# Nanobody variants against a bacterial polymer-forming cytoskeletal protein

Target, a bacterial polymer-forming cytoskeletal protein: MAGRSNRGPSEGYRNMSTATTIIEGMVMEGKLDAGEAPVLIAGHFTGELNAVEVILDPTGVFNGQINARRVELSGNFNGKLITEELTVGSTAVIDGDLKSNALVIELGAEVSGTIGRKS

Starting nanobody, numbered sequentially along the chain: EVQLLESGGGEVQPGGSLRLSCAASGFTLSDYAMSWYRQAPGKQREWVSVILTFGGTLYAESVKGRFTISRDNAKNTLYLQMSSLRAEDTAVYYCAKHISRRVDVGSLDGLYWGQGTLVTVKP

Here is the predicted structure of the unmutated complex.
């Protein structure tokens, strides 16, 4: 019996219509305080990012510090990360000091560094 | 059948070094995430380090810069090189194989355990 539950391609992204998006090819430097809007990064960001939720796409490159409640990493991250929940997708390449109360890594990811509990 | 056999524990002075080994059989070690855990007397077992399938390594902050996880795929053996040892590193050290492709770092579930090897750092 072939019980298929077809989830369409639209399930690949969180509610992007309300997100702050750094699109592929965009390069940003500095400090971003995004409030409660999710931040999706498909381009390059260097600096400090404060948000409730951050999604680093497979094409995204982040260097610096992220402070958030939830972070999903699928791209290239270097630096410091402070969050409550961290999910690392199979395409991620991560080197850094991570502070998170929960950390889940999908195999395929390259993760190096240290992990500690948030405060 | 999966087996994990730890060795290399013993007594050491503060500041000393030890290398722990974990010989794996019944599976190919490099196909799985592999961890070291430790359990001090009267405390809960705690995660120390993991080596991922592509060779990335992650460490607990408490052992940063002092411990190194590695593997020898030809010998199907996991290692933990410990240096600058302190009294608080005294524990039974366990090799652990992650069963799932999702690694829940620090979880005590979803693992095959070895029998452990005792490390004692004397005052």
């Amino acid at each position: 019996m072939a019980g298929r539950s077809n989830r369409g391609p639209s399930e690949g992204y969180r509610n992007m219509s309300t997100a702050t998006t750094i699109i592929e090819g965009m390069v940003m430097e500095g400090k971003l305080d995004a409030g409660e809007a999710p931040v999706l990064i498909a381009g390059h960001f260097t600096g400090e990012l404060n948000a409730v939720e951050v999604i680093l796409d497979p094409t995204g490159v982040f260097n610096g510090q992220i402070n958030a409640r939830r972070v999903e990493l699928s791209g290239n991250f270097n630096g410091k990360l402070i969050t409550e929940e961290l999910t690392v997708g199979s395409t991620a390449v991560i080197d850094g000091d991570l502070k998170s109360n929960a950390l889940v890594i999908e195999l395929g990811a390259e993760v190096s560094g240290t992990i500690g509990r948030k405060s | 059948e999966v087996q994990l056999l730890e060795s290399g524990g013993g007594e050491v002075q503060p500041g000393g070094s030890l290398r722990l080994s974990c010989a794996a059989s019944g599976f190919t070690l490099s196909d799985y995430a592999m961890s070291w855990y430790r359990q001090a007397p009267g405390k809960q077992r705690e995660w120390v380090s993991v080596i991922l399938t592509f060779g990335g390594t992650l460490y607990a902050e408490s052992v940063k810069g002092r411990f190194t996880i590695s593997r020898d795929n030809a010998k199907n053996t996991l290692y933990l090189q410990m240096s600058s040892l302190r009294a608080e590193d005294t524990a039974v050290y366990y090799c652990a194989k992650h069963i799932s492709r999702r690694v829940d770092v620090g979880s005590l579930d979803g693992l095959y355990w070895g029998q452990g090897t005792l490390v004692t750092v004397k005052p």

All structures and binding effects described here come from computation, and none has been measured.

## G55S

Binder G55 sits in CDR2 and has no consistent contact with the target. With serine there, predicted binding is essentially unchanged, so the starting design remains the template, the best design so far on which each variant is built.

S55 does rest against target E110, but such a small side chain probably buries too little surface to matter.

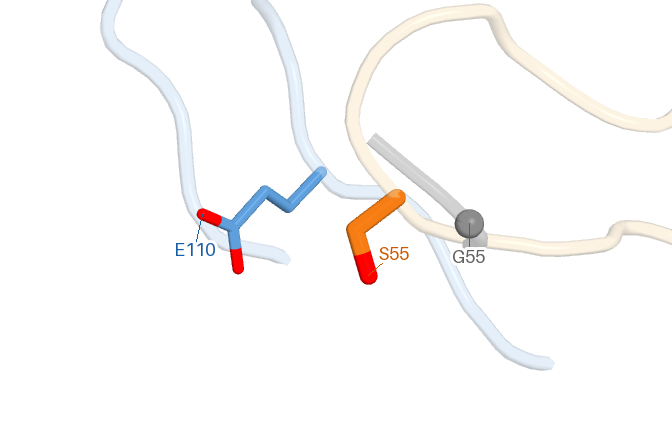
G55S beside target E110, with the old side chain in gray, the new one in orange and target residues in blue. Throughout, dashed lines are the polar contacts of just the one model drawn; some don't hold up in repeat predictions, and the text doesn't count them.

## V103I

In CDR3, binder V103 makes a backbone hydrogen bond with target I105 and leans on target L107. Isoleucine comes out ahead in the prediction, and V103I joins the template.

I103 keeps both contacts and also packs against I105, while binder T53 now reaches L107. The extra carbon likely fills space between these two hydrophobic target residues.

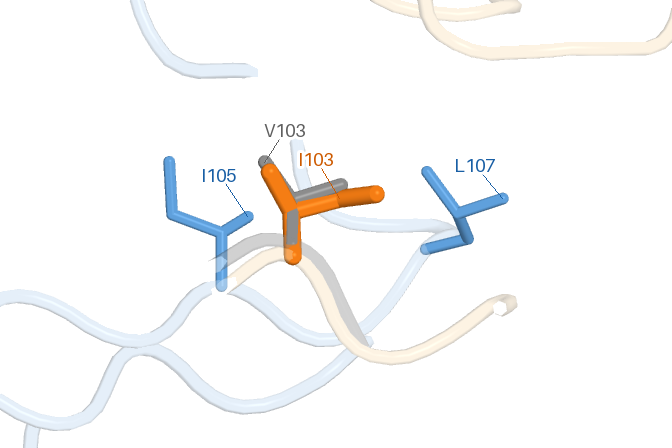
V103I with target I105 and L107.

## G106W

Binder G106, also in CDR3, has no side chain and no lasting contact with the target. The swap to tryptophan makes the modelled interaction much stronger and is carried forward.

W106 lies against two stretches of the target, S100 to L103 and I115 to R117. The hydrogen bond from binder T57 to target S112, seen at the start, also reappears. In exchange, binder E61 loses its backbone bond with target I115, and binder V105 loses its backbone bond and packing with target L103. Burying a broad indole ring across both stretches apparently more than repays those losses.

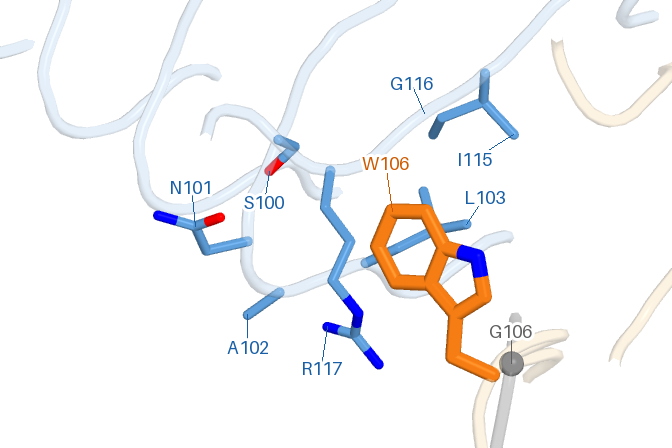
G106W with target S100 to L103 and I115 to R117.

## I103T

Binder I103 holds target I105 through both a backbone hydrogen bond and side-chain packing. Predicted binding is much weaker with threonine, so isoleucine stays.

The backbone bond survives, but the packing goes, and binder W106 loses contact with target S100, N101 and L103. Threonine is branched like valine and isoleucine but carries a hydroxyl, which suggests that this spot needs nonpolar surface and may help seat W106.

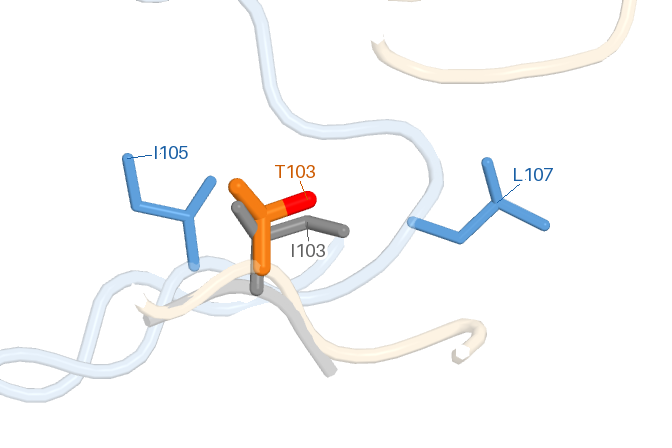
I103T with target I105 and L107.

## R101K+W106E

Binder R101 in CDR3 pairs its backbone with target L107 and packs against it, while binder W106 covers the patch around target L103 and I115. This variant falls far behind in the prediction, and neither swap is kept.

No reliable bound arrangement emerges, so there are no new contacts to read. Putting a charged glutamate on a partly hydrophobic patch seems the likelier cause, since lysine preserves arginine's charge, but the two effects are not separated.

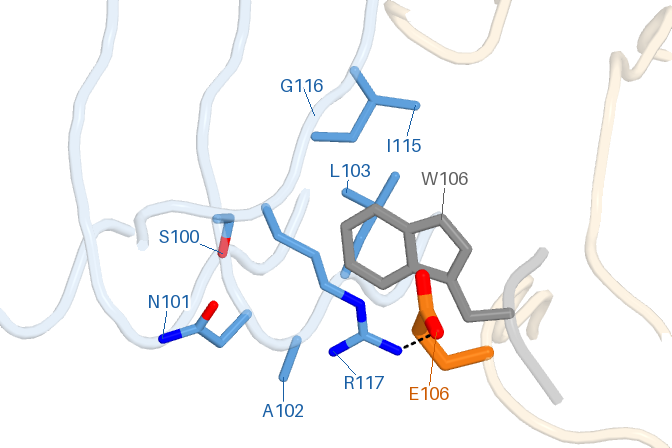
W106E with target S100 to L103 and I115 to R117.

## Y59W+W106P

Binder Y59 in CDR2 forms backbone hydrogen bonds with target G113 and I115, and binder W106 also touches I115 within its wider patch. With both replaced, the modelled interaction gets much weaker, and the template stands.

The nanobody cannot be placed on the target with confidence. Proline lacks the indole's surface and restricts the loop's backbone, which could explain the loss, though the larger ring at 59 may contribute.

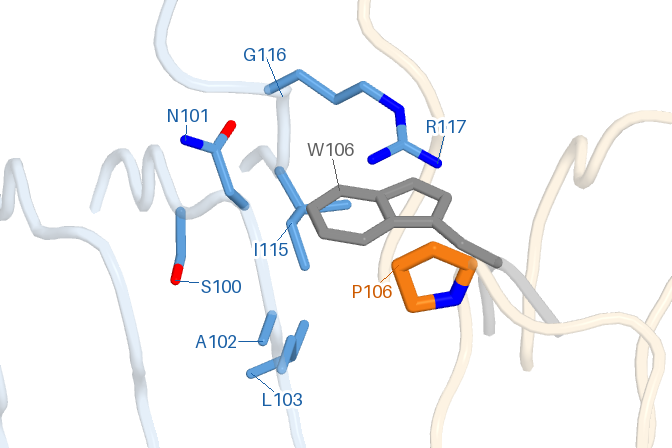
W106P with target S100 to L103 and I115 to R117.

## W106F

Here the only change is to binder W106, which spans target S100 to L103 and I115 to R117. Phenylalanine gives weaker predicted binding and is not adopted.

F106 still meets L103 and I115 to R117, but no longer reaches S100, N101 or A102. A single aromatic ring appears to do part of the job, with the larger indole needed to cover the whole patch.

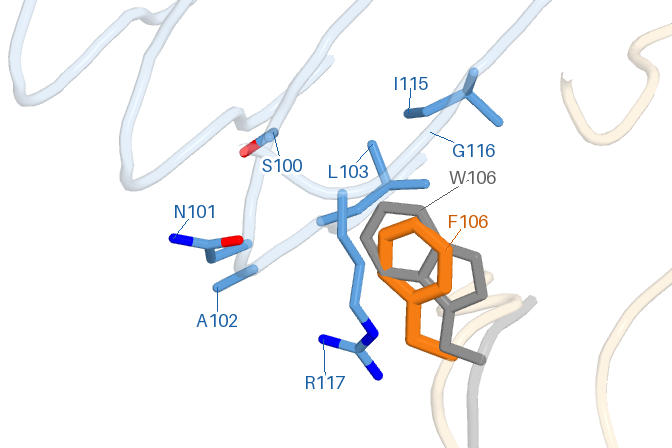
W106F with target S100 to L103 and I115 to R117.

## T57Y

Binder T57 in CDR2 pairs its backbone with target V111 and G113 and has a further backbone hydrogen bond to target S112. The tyrosine variant comes out behind in the prediction, so T57 remains.

Y57 keeps the V111 and G113 bonds but drops the one to S112. A bulky, rigid ring may shift the binder's backbone enough to spoil that geometry.

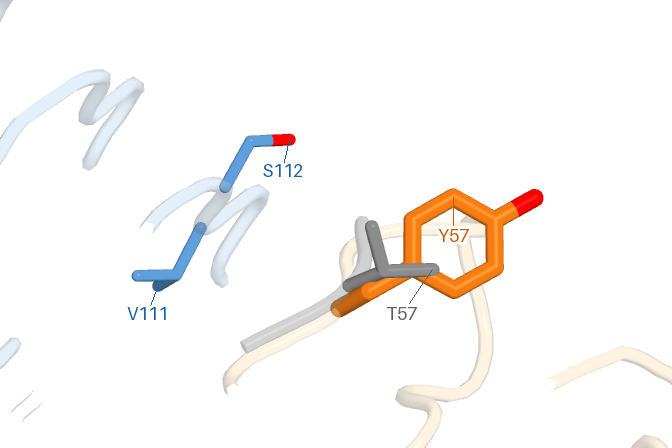
T57Y with target V111 and S112.

## R101W

Binder R101 engages target L107 through a backbone bond and packing. When it becomes tryptophan, predicted binding is weaker, and the template keeps arginine.

W101 retains both interactions and adds packing against target E106, so the contacts do not explain the result. One possibility is that a positive charge is useful near that acidic residue.

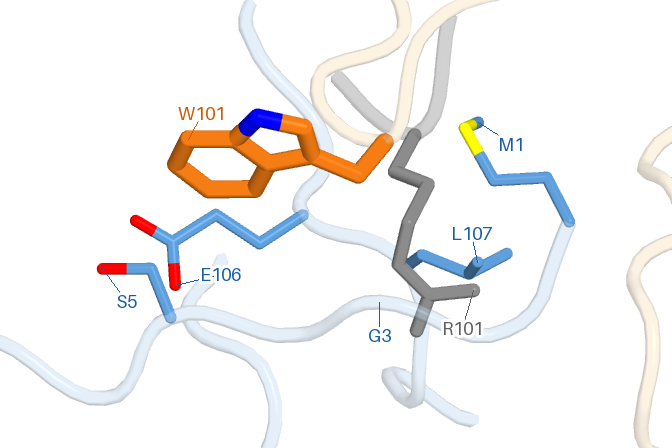
R101W with target E106 and L107, along with M1, G3 and S5.

## T53S+L58F

Both swaps are in the binder's CDR2, where T53 touches target L107 and L58 nestles against target V111, G113, T114 and I115. Together they make the modelled interaction far weaker, and both are dropped.

The prediction settles on no dependable complex. Phenylalanine may fit poorly in the space leucine occupies, and serine lacks a methyl group that could help cover L107. Either or both could be responsible.

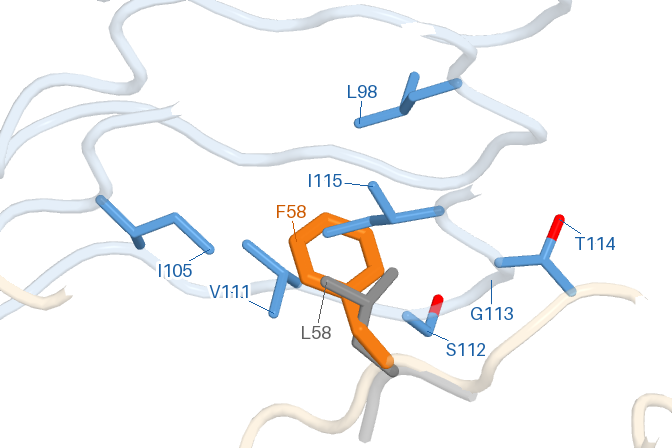
L58F with target L98, I105 and V111 to I115.

## W106N

This swap puts asparagine in place of binder W106, whose ring bridges the target segments around L103 and I115. Predicted binding is much weaker, so tryptophan stays.

No trustworthy binding mode is found, and this time a single swap is responsible. A short polar amide presumably cannot replace the surface that the ring buries.

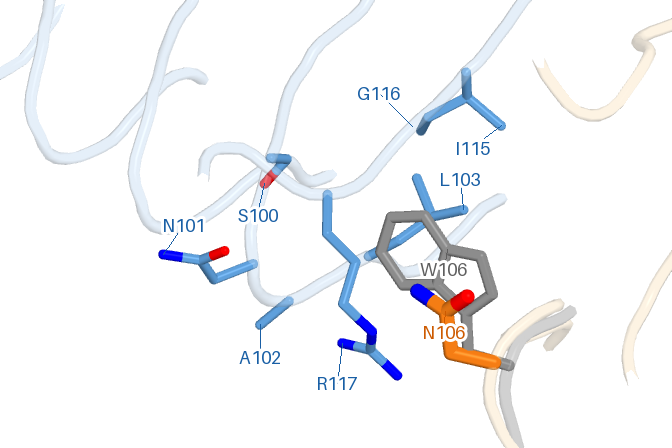
W106N laid onto the template's pose, with target S100 to L103 and I115 to R117.

## F54Y

Binder F54 in CDR2 rests on target G108. Tyrosine comes out about level in the prediction, leaving the template as it is.

Y54 makes the same contact, and binder R101 gains a hydrogen bond to the backbone of target L107. Neither that bond nor the added hydroxyl seems to bring a net benefit.

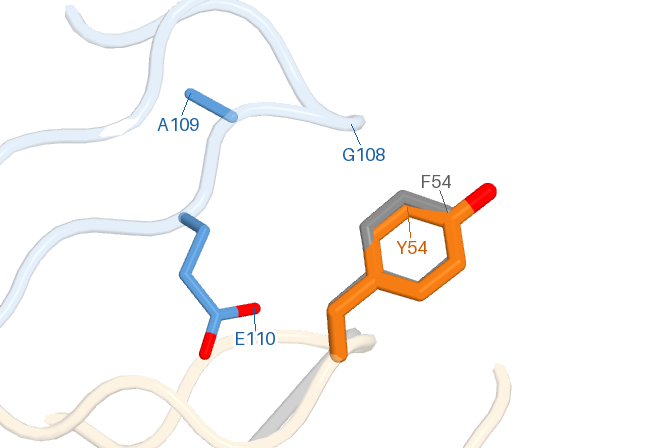
F54Y with target G108, A109 and E110.

## F54G+G110N

This variant removes the binder's F54 ring from target G108 and adds a side chain at binder G110, a CDR3 position with no regular target contact. The modelled interaction gets stronger, and both swaps enter the template.

G54 only grazes target E110, binder N110 makes no persistent contact, and binder L52 now packs against target E110. Glycine might let CDR2 settle differently, or asparagine might influence the shape of CDR3. Neither swap is tested alone, so the gain belongs to the pair.

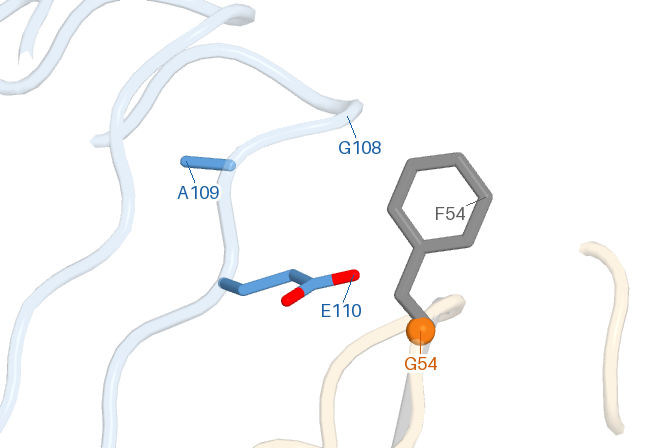
F54G with target G108, A109 and E110.

## Y59R

Binder Y59 holds target G113 and I115 through backbone hydrogen bonds. Arginine leaves predicted binding about the same, so Y59 is retained.

R59 keeps both bonds, adds another to the G113 backbone and lies against target G113 and T114. Binder E61 also picks up T114, while binder I103 loses target L107. These changes may cancel, or the position may work mainly through its backbone.

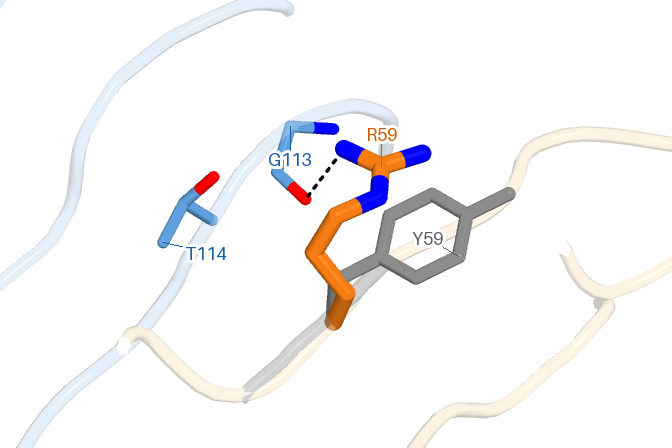
Y59R with target G113 and T114.

## W106Q

In the current template, binder W106 contacts target S100, N101, L103 and I115 to R117. Glutamine comes out far behind in the prediction and is not kept.

Q106 makes a hydrogen bond to the S100 backbone but preserves none of the packing. Binder E61 regains its backbone bond with target I115, and binder I103 loses target L107. As the phenylalanine and asparagine variants also suggest, broad ring contact seems to matter here, and hydrogen bonds are a poor substitute.

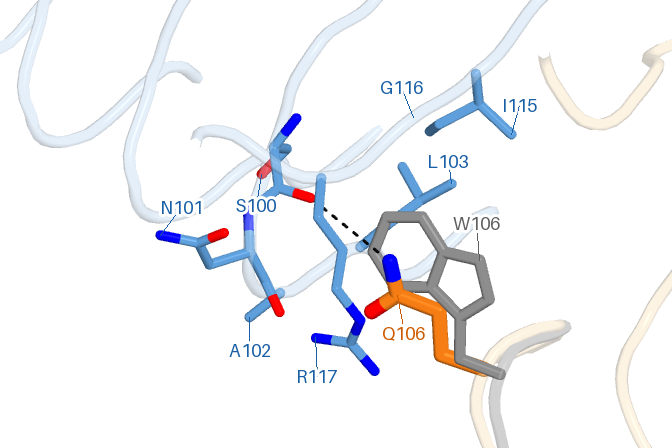
W106Q with target S100 to L103 and I115 to R117.

## L58P+D104P

Binder L58 sits against target V111 and G113 to I115, whereas binder D104 in CDR3 only brushes target L103. With proline at both positions, predicted binding is much weaker, and the template is unchanged.

P58 touches just V111 and I115, and P104 skims target L103 and V104. Binder T57 loses its bonds to target S112 and G113, and binder L52 trades target E110 for I105. Backbone bonds form from binder G55 to target V111 and from binder V105 to target L103. Proline at 58 plausibly distorts the pairing along CDR2, although a cost from P104 cannot be excluded.

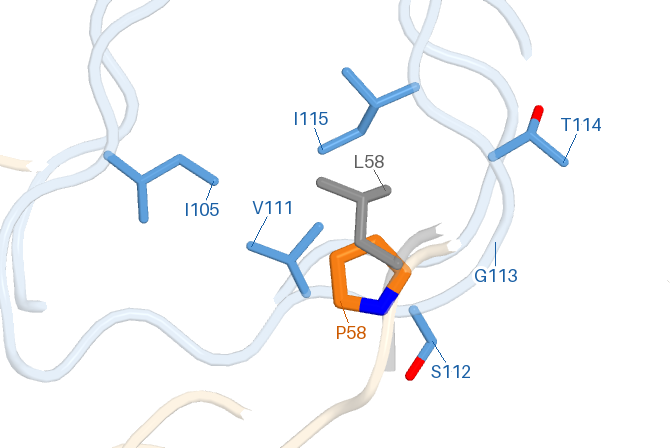
L58P with target I105 and V111 to I115.

## T57R

Binder T57 makes backbone hydrogen bonds with target V111, S112 and G113. The modelled interaction holds about steady with arginine, and the template keeps threonine.

R57 preserves all of these bonds. Since arginine is also large, tyrosine's problem at this position probably lies in its rigid shape and the lost S112 bond more than in its size.

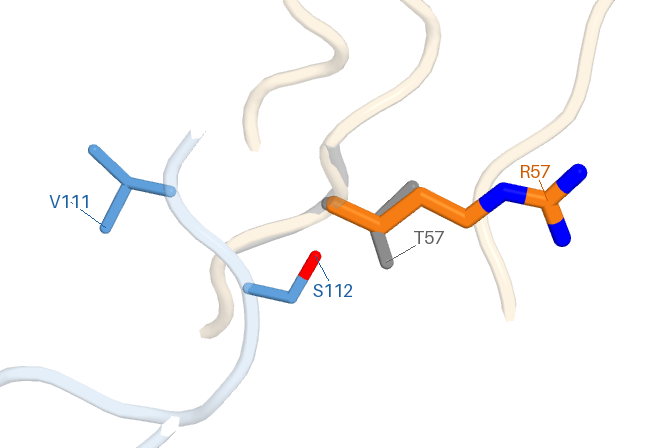
T57R with target V111 and S112.

## What this target wants from a binder

The best design overall carries F54G+V103I+G106W+G110N. Its predicted binding is much stronger than that of the starting nanobody, and its interface is modelled with confidence.

Its sequence is: EVQLLESGGGEVQPGGSLRLSCAASGFTLSDYAMSWYRQAPGKQREWVSVILTGGGTLYAESVKGRFTISRDNAKNTLYLQMSSLRAEDTAVYYCAKHISRRIDVWSLDNLYWGQGTLVTVKP

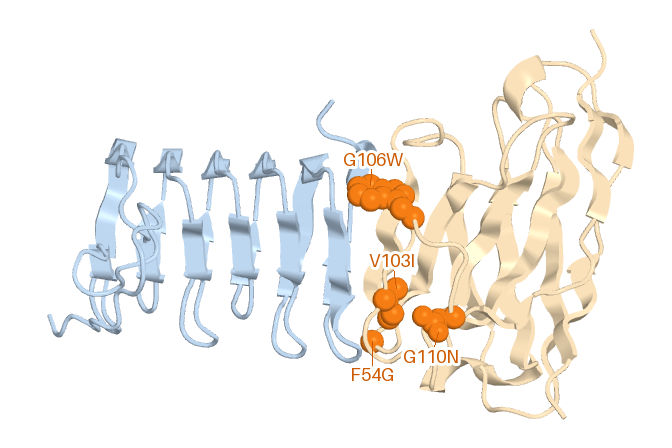
The whole final complex, with the target in pale blue, the binder in pale orange and the side chains that differ from the start as orange spheres.

The predictions favor a binder that pairs its backbone with two stretches of the target. Binder T57 and Y59 run along target V111 to I115, while binder R101 and I103 pair with target L107 and I105. Salt bridges link binder E61, K64 and R102 to target K99, D97 and E106 respectively, though no variant tests them.

The clearest predicted side-chain preference is for tryptophan at binder 106, spanning the surface around target L103 and I115. Position 103 does best with a branched hydrophobic residue, isoleucine ahead of valine. Leucine is the safest choice at 58, although its replacements are tested only alongside other swaps. Positions 57 and 59 accept arginine with their backbone bonds intact, and 54 needs no ring, at least when paired with N110.

The predictions argue against smaller or polar residues at binder 106, threonine at 103, tyrosine at 57, tryptophan at 101 and the proline pair at 58 and 104. They favor added bulk where it covers the target's hydrophobic surface at L103, I105 and I115 while the main backbone pairing stays in place.